Minibinder design against a Chloroflexota helix-turn-helix regulator

The target is a helix-turn-helix transcriptional regulator from Chloroflexota, or possibly one domain of it. Its site combines charged and hydrophobic helical surfaces with a short exposed strand.

Target sequence: MSVQIIKEGGVPAYAVMPYDEYLHLLGKIEDAEDIQEANEIRARIERGEEEMIPASLMRALVNGERPLRLWREYRGLTLQTLADRVGISKSYLSQIETGDRDGSIDVMKRLAAALDVSLDDII

Starting binder, 72 residues: MTYAELFDRYFDKIENSPDEAERELKRLLAEEQNPQARYLIRSMLRLVRFVKNPGYPPGYFTFKFRYFGAPQ

This is the structural model for those sequences.
Amino acid sequence: MSVQIIKEGGVPAYAVMPYDEYLHLLGKIEDAEDIQEANEIRARIERGEEEMIPASLMRALVNGERPLRLWREYRGLTLQTLADRVGISKSYLSQIETGDRDGSIDVMKRLAAALDVSLDDII
Amino acid sequence: MTYAELFDRYFDKIENSPDEAERELKRLLAEEQNPQARYLIRSMLRLVRFVKNPGYPPGYFTFKFRYFGAPQ
């Protein structure tokens, strides 16, 4: 890496390098950040703070299928059973799953708790 | 390109040829200047690197990388 230092008042102020070397350096920083993030997620799994899921469920979630329905079905719960646990009607839960109606923040928190997922996993 | 399209393109390579998937994604990232596209590629790279670590059952992922790749 070739770097030219420009000083102001005897103190280093600027560094100049070829643009392609600058891009290479940025790429290395991004690479290190991404590796660290992957390791942090792995550490959370080892501590029981993160759940691994089957590739088929991951694919369904990524493809934009309704996350609340996907998690309910993955947990093996019927609409009626989940609605009963949360204290809402089956009809209201169905409307939240299809997006026909928004659940209140309190209802969504109770749904996440009943499904043993975070709120972010179902919104 | 969306995260879903990128994930579908590399779905089989993530587990079967993760080194190849990583090399291809790094090449794509080096050429991409659009910040949203770069974010999606980096999210996929994080997933590939997660899968490459030993000790996890085949066919299992964490969907946190999907969340980081969501469109803005």

Nothing here is measured: all structures and effects on binding are model predictions. Each variant is made from, and compared with, the best design so far, called the incumbent. Mutations are always in the binder.

1. Once Tyr56 to Gln and Phe63 to Leu are made, the predicted interaction is essentially preserved. In the loop at 56, Gln only grazes target Met52, where Tyr rested. Leu63 keeps target Ile53 and trades Met58, Leu61 and Asp121 for Trp71. Contacts gained elsewhere may offset the smaller side chains. The starting design stays.

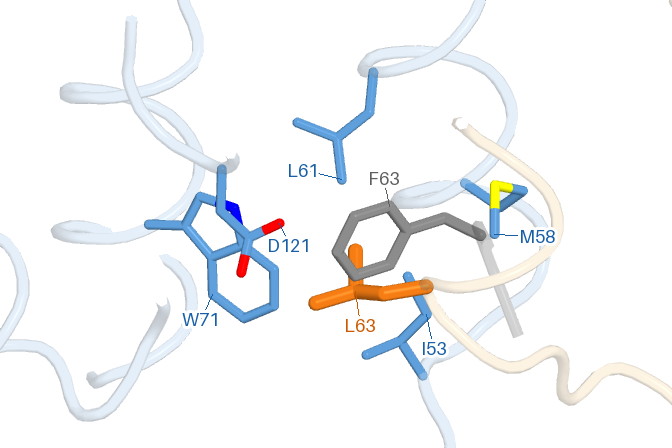
Phe63 to Leu, with the old side chain gray, the new one orange, and target Ile53, Met58, Leu61, Trp71 and Asp121 blue. Here and below, any dashes link polar atoms that lie close in one sampled model; the text goes by what most predictions agree on, which may be fewer bonds.

2. Judged against the incumbent, Phe50 to Ile with Tyr60 to Pro confers little change in predicted binding. On helix 3, Ile50 lies against target Ala38 and Ile41, whereas Phe met Arg42, Ile45 and Met52. The pose shifts: Pro60 takes over the backbone hydrogen bond from binder Gly59 to target Ala55, and binder Phe61 loses its bond to target Ile53. Neither mutation is kept.

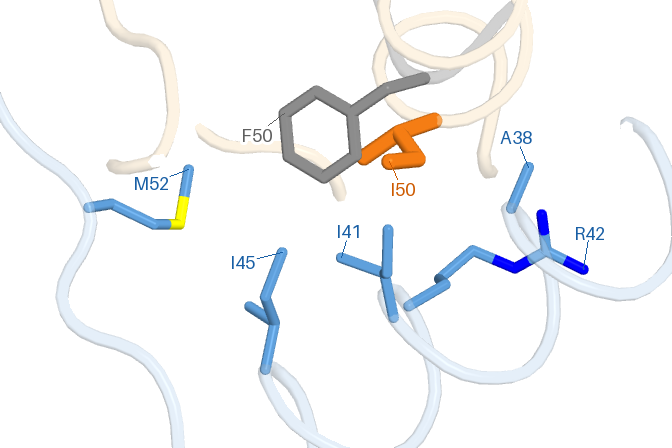
Phe50 to Ile, with target Ala38, Ile41, Arg42, Ile45 and Met52.

3. Phe50 to Leu with Arg66 to Lys is predicted to be on par with the incumbent. Leu50 covers target Ile41, Arg42 and Ile45 but gives up Met52 and the hydrogen bond to Arg42. Lys66 hydrogen-bonds to target Ser118, where Arg had no stable partner. The exchanges appear to cancel, and the incumbent stands.

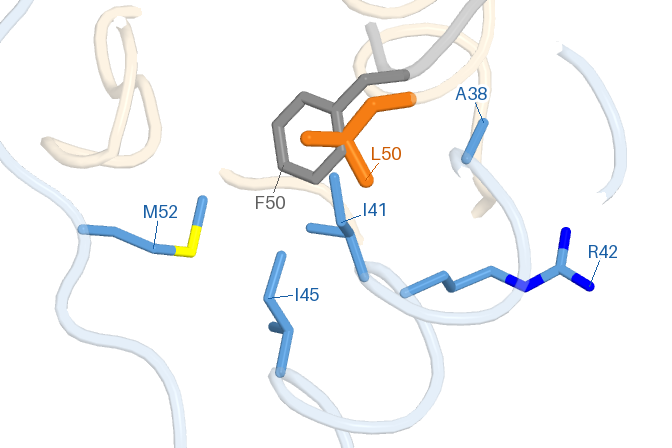
Phe50 to Leu beside target Ala38, Ile41, Arg42, Ile45 and Met52.

4. The predicted outcome of Tyr3 to Leu with Lys26 to Arg is a loss. Tyr3, on helix 1, rests on target Val62, while Lys26, on helix 2, only brushes target Asp31. The variant cannot be placed reliably on the target, so its contacts offer no explanation, and it is dropped.

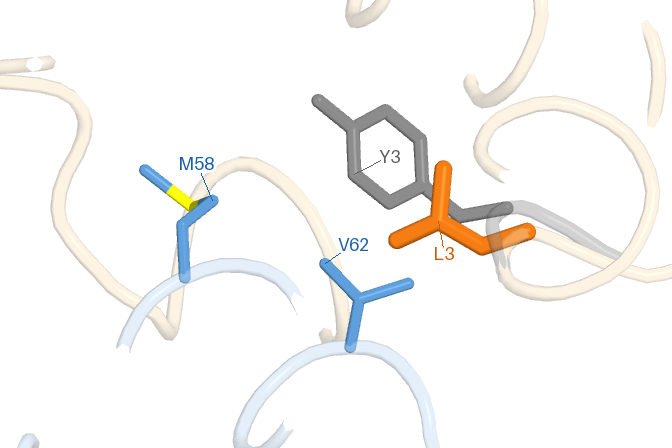
Tyr3 to Leu, with target Met58 and Val62.

5. Once Leu47 to Lys is made, the modelled interaction is undermined. Leu47, on helix 3, hardly reaches target Met58, yet without it no dependable pose emerges. A charge here may disturb the binder's own hydrophobic packing. Leu stays.

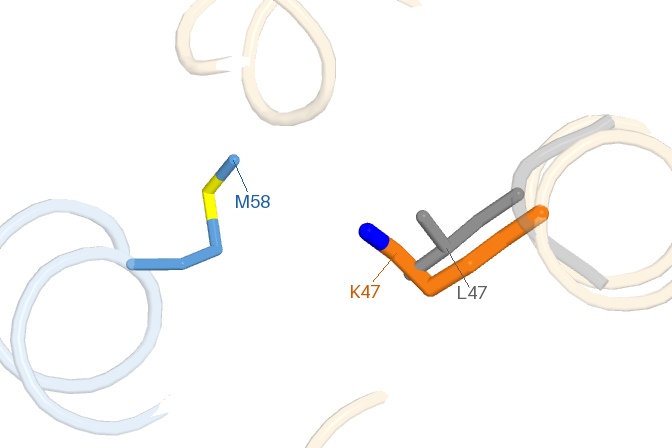
Leu47 to Lys near target Met58.

6. Judged against the incumbent, Asp8 to Asn with Phe50 to Val confers greatly improved predicted binding. On helix 1, position 8 exchanges a salt bridge with target Arg59 for a hydrogen bond to Asn63. Val50 leaves target Arg42, Ile45 and Met52 for Ala38 and Ile41, a patch that plausibly suits a compact hydrophobe. Binder Arg46 also gains a salt bridge to target Glu37. Ile50 reached the same patch in variant 2 without a net gain, and neither mutation is isolated here. This variant becomes the incumbent.

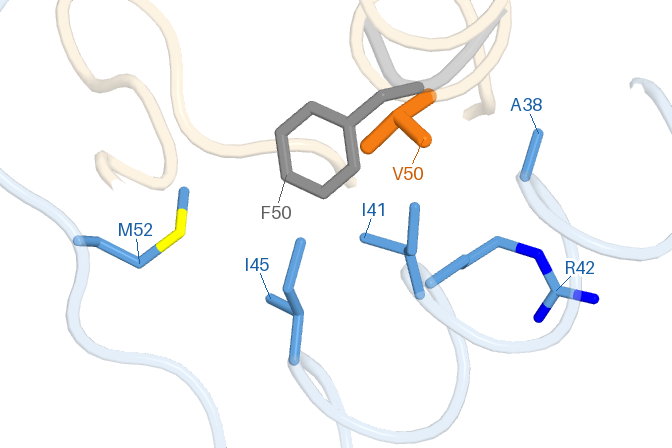
Phe50 to Val among target Ala38, Ile41, Arg42, Ile45 and Met52.

7. Arg42 to Met likely gives a poorer binder, by prediction. From helix 3, Arg42 forms salt bridges with target Glu30, Glu33 and Asp34, whereas Met merely leans on Glu30. This acidic cluster seems to need a positive partner, and Arg is retained.

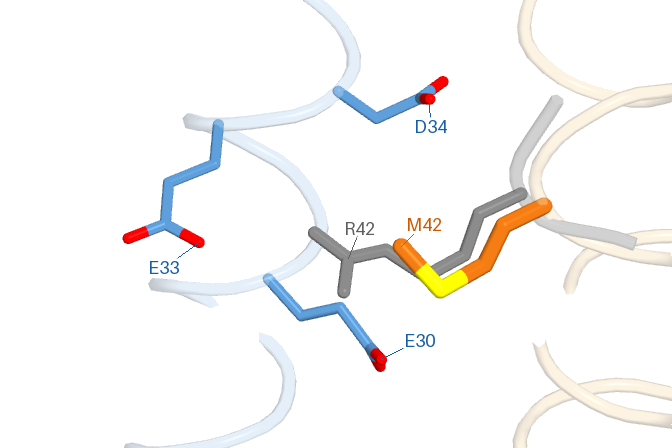
Arg42 to Met, with target Glu30, Glu33 and Asp34.

8. The computed outcome of Tyr60 to Pro with Thr62 to Asn is a loss. In the binder's strand, Tyr60 lies across target Met52, Ile53 and Pro54, while Pro only skims Ala55. Position 62 leaves target Ile45 for Met52 and Ile53, with a backbone bond to the latter. Binder Gly59 and Phe61 lose their hold on target Ala55, suggesting poorer strand pairing. Both mutations are discarded.

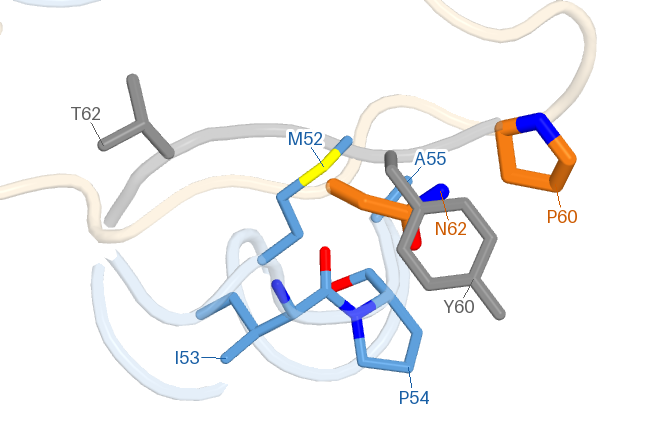
Thr62 to Asn and Tyr60 to Pro, with the old binder laid onto the new pose, beside target Met52, Ile53, Pro54 and Ala55.

9. Once Lys64 to Arg is made, the predicted interaction stays about the same. In the loop after the strand, Arg settles against target Glu50, which Lys barely reached, but forms no salt bridge. The closer contact seems to add little, and Lys remains.

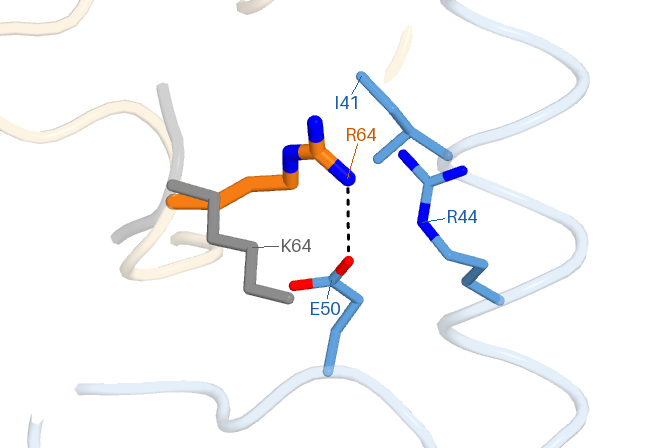
Lys64 to Arg, with target Ile41, Arg44 and Glu50.

10. Judged against the incumbent, Arg42 to Tyr with Tyr56 to Arg confers diminished predicted binding. Tyr42 finds no lasting partner, and Arg56 keeps target Met52 but not Ile45. The pose shifts, binder Arg38 parts from target Glu30, and binder Arg46 comes close to the like-charged target Arg44. Losing the charge at 42 is a plausible cause, as in variant 7. The incumbent stands.

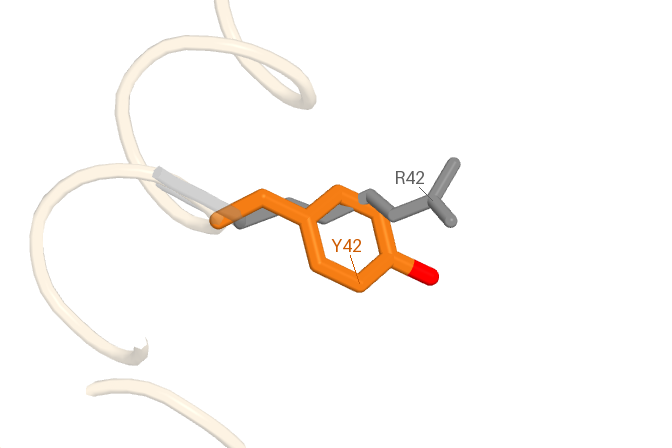
Arg42 to Tyr, with the old binder laid onto the new pose and no target residue close enough to draw.

11. Val48 to Ala is expected to bind on par with the incumbent. Neither side chain at this helix 3 position makes steady contact with the target, which probably explains the indifference. A new salt bridge from binder Asp12 to target Arg59 brings no evident benefit, and Val stays.

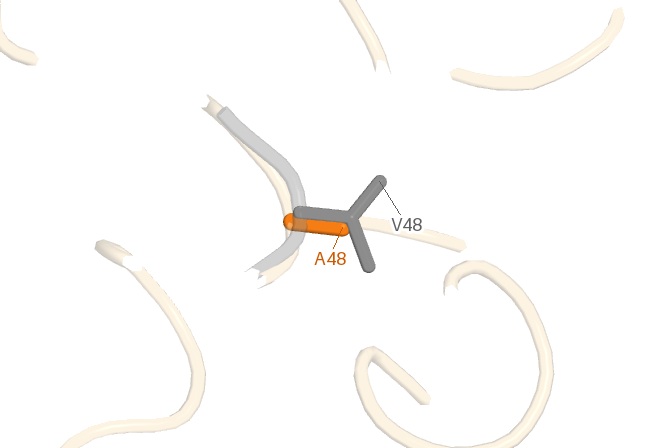
Val48 to Ala, with no target residue close enough to draw.

12. The predicted outcome of Arg49 to Ser with Arg66 to His is a large loss. Arg49, on helix 3, pairs its charge with target Asp31 and lays its long chain on Ile35. Ser does neither and just grazes target Arg42. Position 66 has no stable contact before or after, so the change at 49 is the likelier cause. Neither is kept.

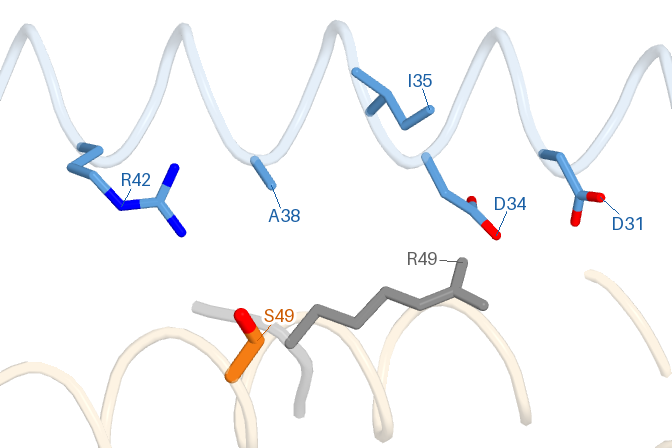
Arg49 to Ser, with target Asp31, Asp34, Ile35, Ala38 and Arg42.

13. Once Phe63 to Ala and Tyr67 to Asn are made, the predicted interaction is strengthened. Phe63 touched target Glu51, Ile53, Trp71 and Asp121. Ala keeps Ile53 and forms a backbone hydrogen bond with Glu51, while Asn67 hydrogen-bonds to target Asp121, where Tyr had no partner. Binder Lys64 now reaches target Ile41, and binder Arg66 reaches target Asp121. Less bulk may let the loop lie closer, though the credit cannot be divided. Both mutations are carried forward.

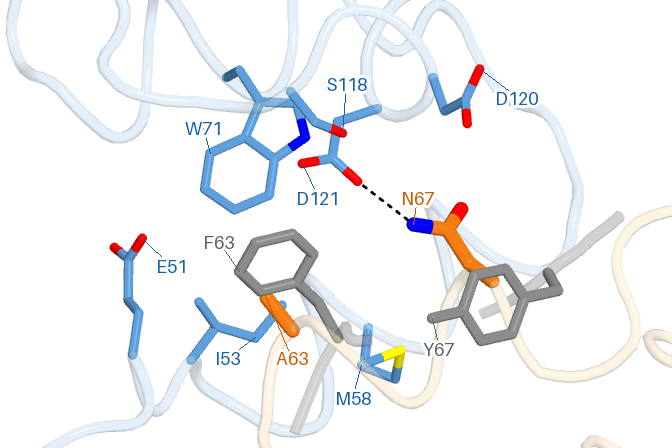
Phe63 to Ala and Tyr67 to Asn, with target Glu51, Ile53, Met58, Trp71, Ser118, Asp120 and Asp121.

14. Judged against the incumbent, Tyr60 to Trp confers no real change in predicted binding. Trp covers target Met52, Ile53 and Pro54 just as Tyr does, so the larger ring apparently finds nothing more to grip. Tyr is retained.

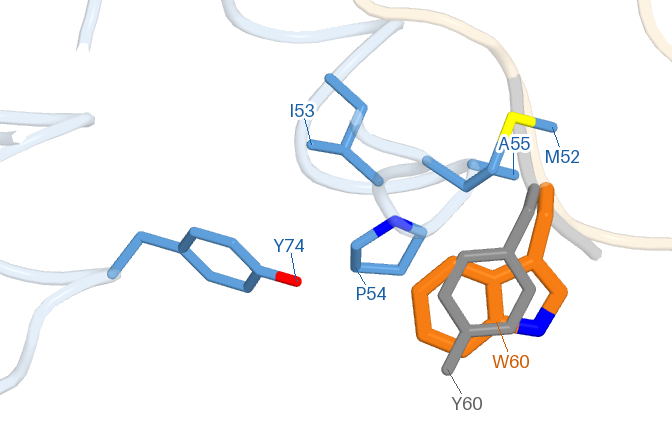
Tyr60 to Trp over target Met52, Ile53, Pro54, Ala55 and Tyr74.

15. Arg38 to Lys with Tyr56 to Phe is predicted to make a much poorer binder. On helix 3, Lys38 fails to hold the salt bridge that Arg made with target Glu30, perhaps because it is shorter. Phe56 rests on target Ile45 and Met52 as Tyr did. Further off, binder Ala63 and Asn67 lose their hydrogen bonds to the target. Either mutation could contribute, and both are dropped.

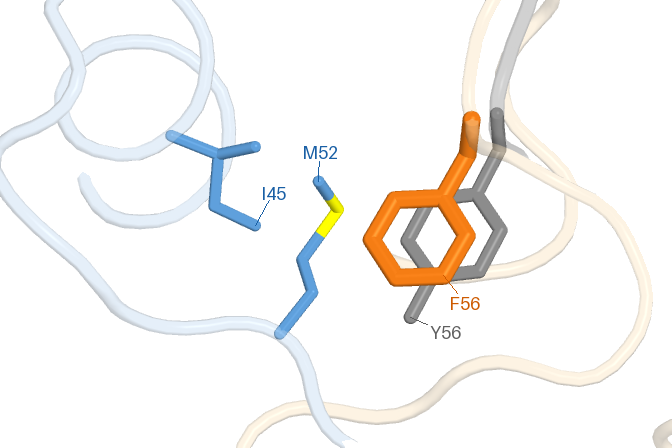
Tyr56 to Phe, with target Ile45 and Met52.

16. The modelled outcome of Gly59 to Glu with Tyr60 to Pro is a loss. Glu59 lacks the backbone bond from Gly to target Ala55, and Pro60 only brushes target Ile53, Pro54 and Ala55. Binder Thr62 and Ala63 also lose hydrogen bonds. Rigid proline may pair awkwardly with the target strand, although variant 2 accommodated it in a shifted pose. The incumbent stands.

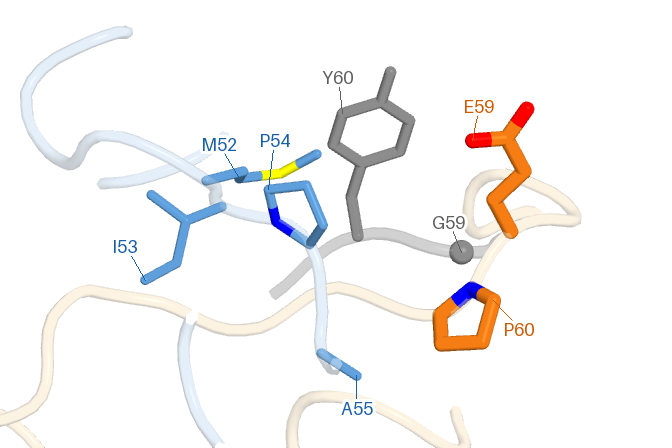
Tyr60 to Pro and Gly59 to Glu along target Met52, Ile53, Pro54 and Ala55.

17. Once Tyr56 to Phe and Pro57 to Glu are made, the predicted interaction is undermined. Phe56 again keeps target Ile45 and Met52, but Glu57 abandons the contact Pro made with Met52, and binder Asn67 releases target Asp121. A charged residue may suit this greasy spot poorly, though Phe56 features in variant 15 too and cannot be cleared. Neither is kept.

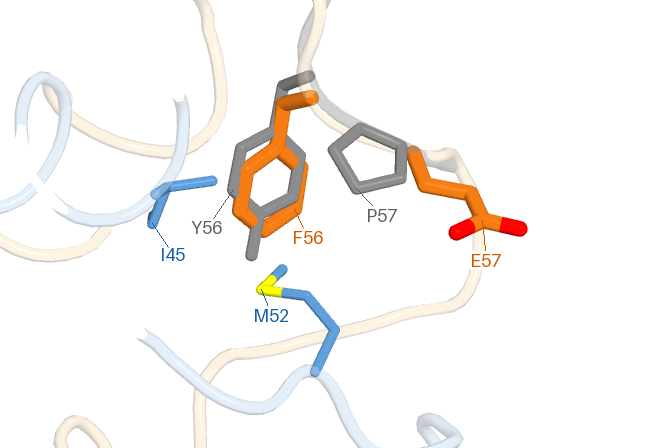
Tyr56 to Phe and Pro57 to Glu, with target Ile45 and Met52.

18. Judged against the incumbent, Arg49 to Asp confers diminished predicted binding. Asp forms a salt bridge with target Arg42 but surrenders Asp31 and Ile35, and the loop at binder 63 to 66 loses contacts. As with Ser, a short side chain seems unable to replace both the charge and the reach of Arg, which stays.

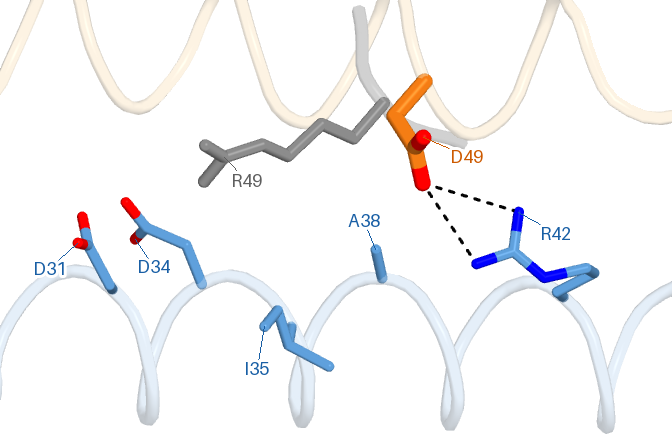
Arg49 to Asp, with target Asp31, Asp34, Ile35, Ala38 and Arg42.

19. Lys64 to Arg likely gives a better binder, by prediction. Arg keeps the contact with target Ile41 and adds a salt bridge to Glu50, despite nearing the positive target Arg44. The same mutation made little difference in variant 9, so the loop remodelled in variant 13 may be what positions it to pair. It is adopted.

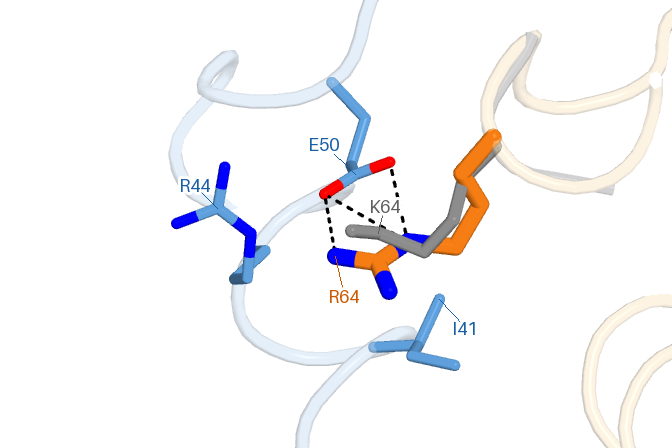
Lys64 to Arg beside target Ile41, Arg44 and Glu50.

The best design overall carries Asp8 to Asn, Phe50 to Val, Phe63 to Ala, Lys64 to Arg and Tyr67 to Asn. It is predicted to bind far better than the start, with a confidently modelled interface.

Final sequence: MTYAELFNRYFDKIENSPDEAERELKRLLAEEQNPQARYLIRSMLRLVRVVKNPGYPPGYFTARFRNFGAPQ

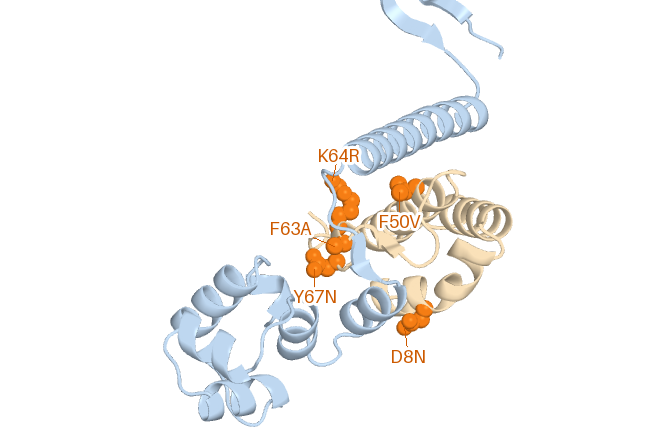
The final complex, with the target pale blue, the binder pale orange and side chains that differ from the start as orange spheres.

Against this target, the predictions favor arginines at binder 38, 42, 46 and 49, facing target Glu30, Asp31, Glu33, Asp34 and Glu37. The evidence is most direct at 42 and 49. They favor compact Val50 against target Ala38 and Ile41, together with Asn8 near target Asn63. Binder Tyr3, Ala4, Phe7 and Phe11 supply hydrophobic cover for target Ala55, Met58, Arg59 and Val62.

Along the target strand, the favored arrangement has backbone hydrogen bonds from binder Gly59, Phe61 and Ala63, an aromatic ring at 60, and Tyr56 and Pro57 on target Met52. Small Ala63 paired with polar Asn67, which reaches target Asp121, does well, and in that setting so does Arg64 opposite target Glu50.

The predictions argue against removing or reversing the positive charges on helix 3, and against Lys at 47. Less firmly, since these come only in pairs, they disfavor Lys at 38, Phe at 56, Glu at 57 or 59, Pro at 60, and Leu3 with Arg26.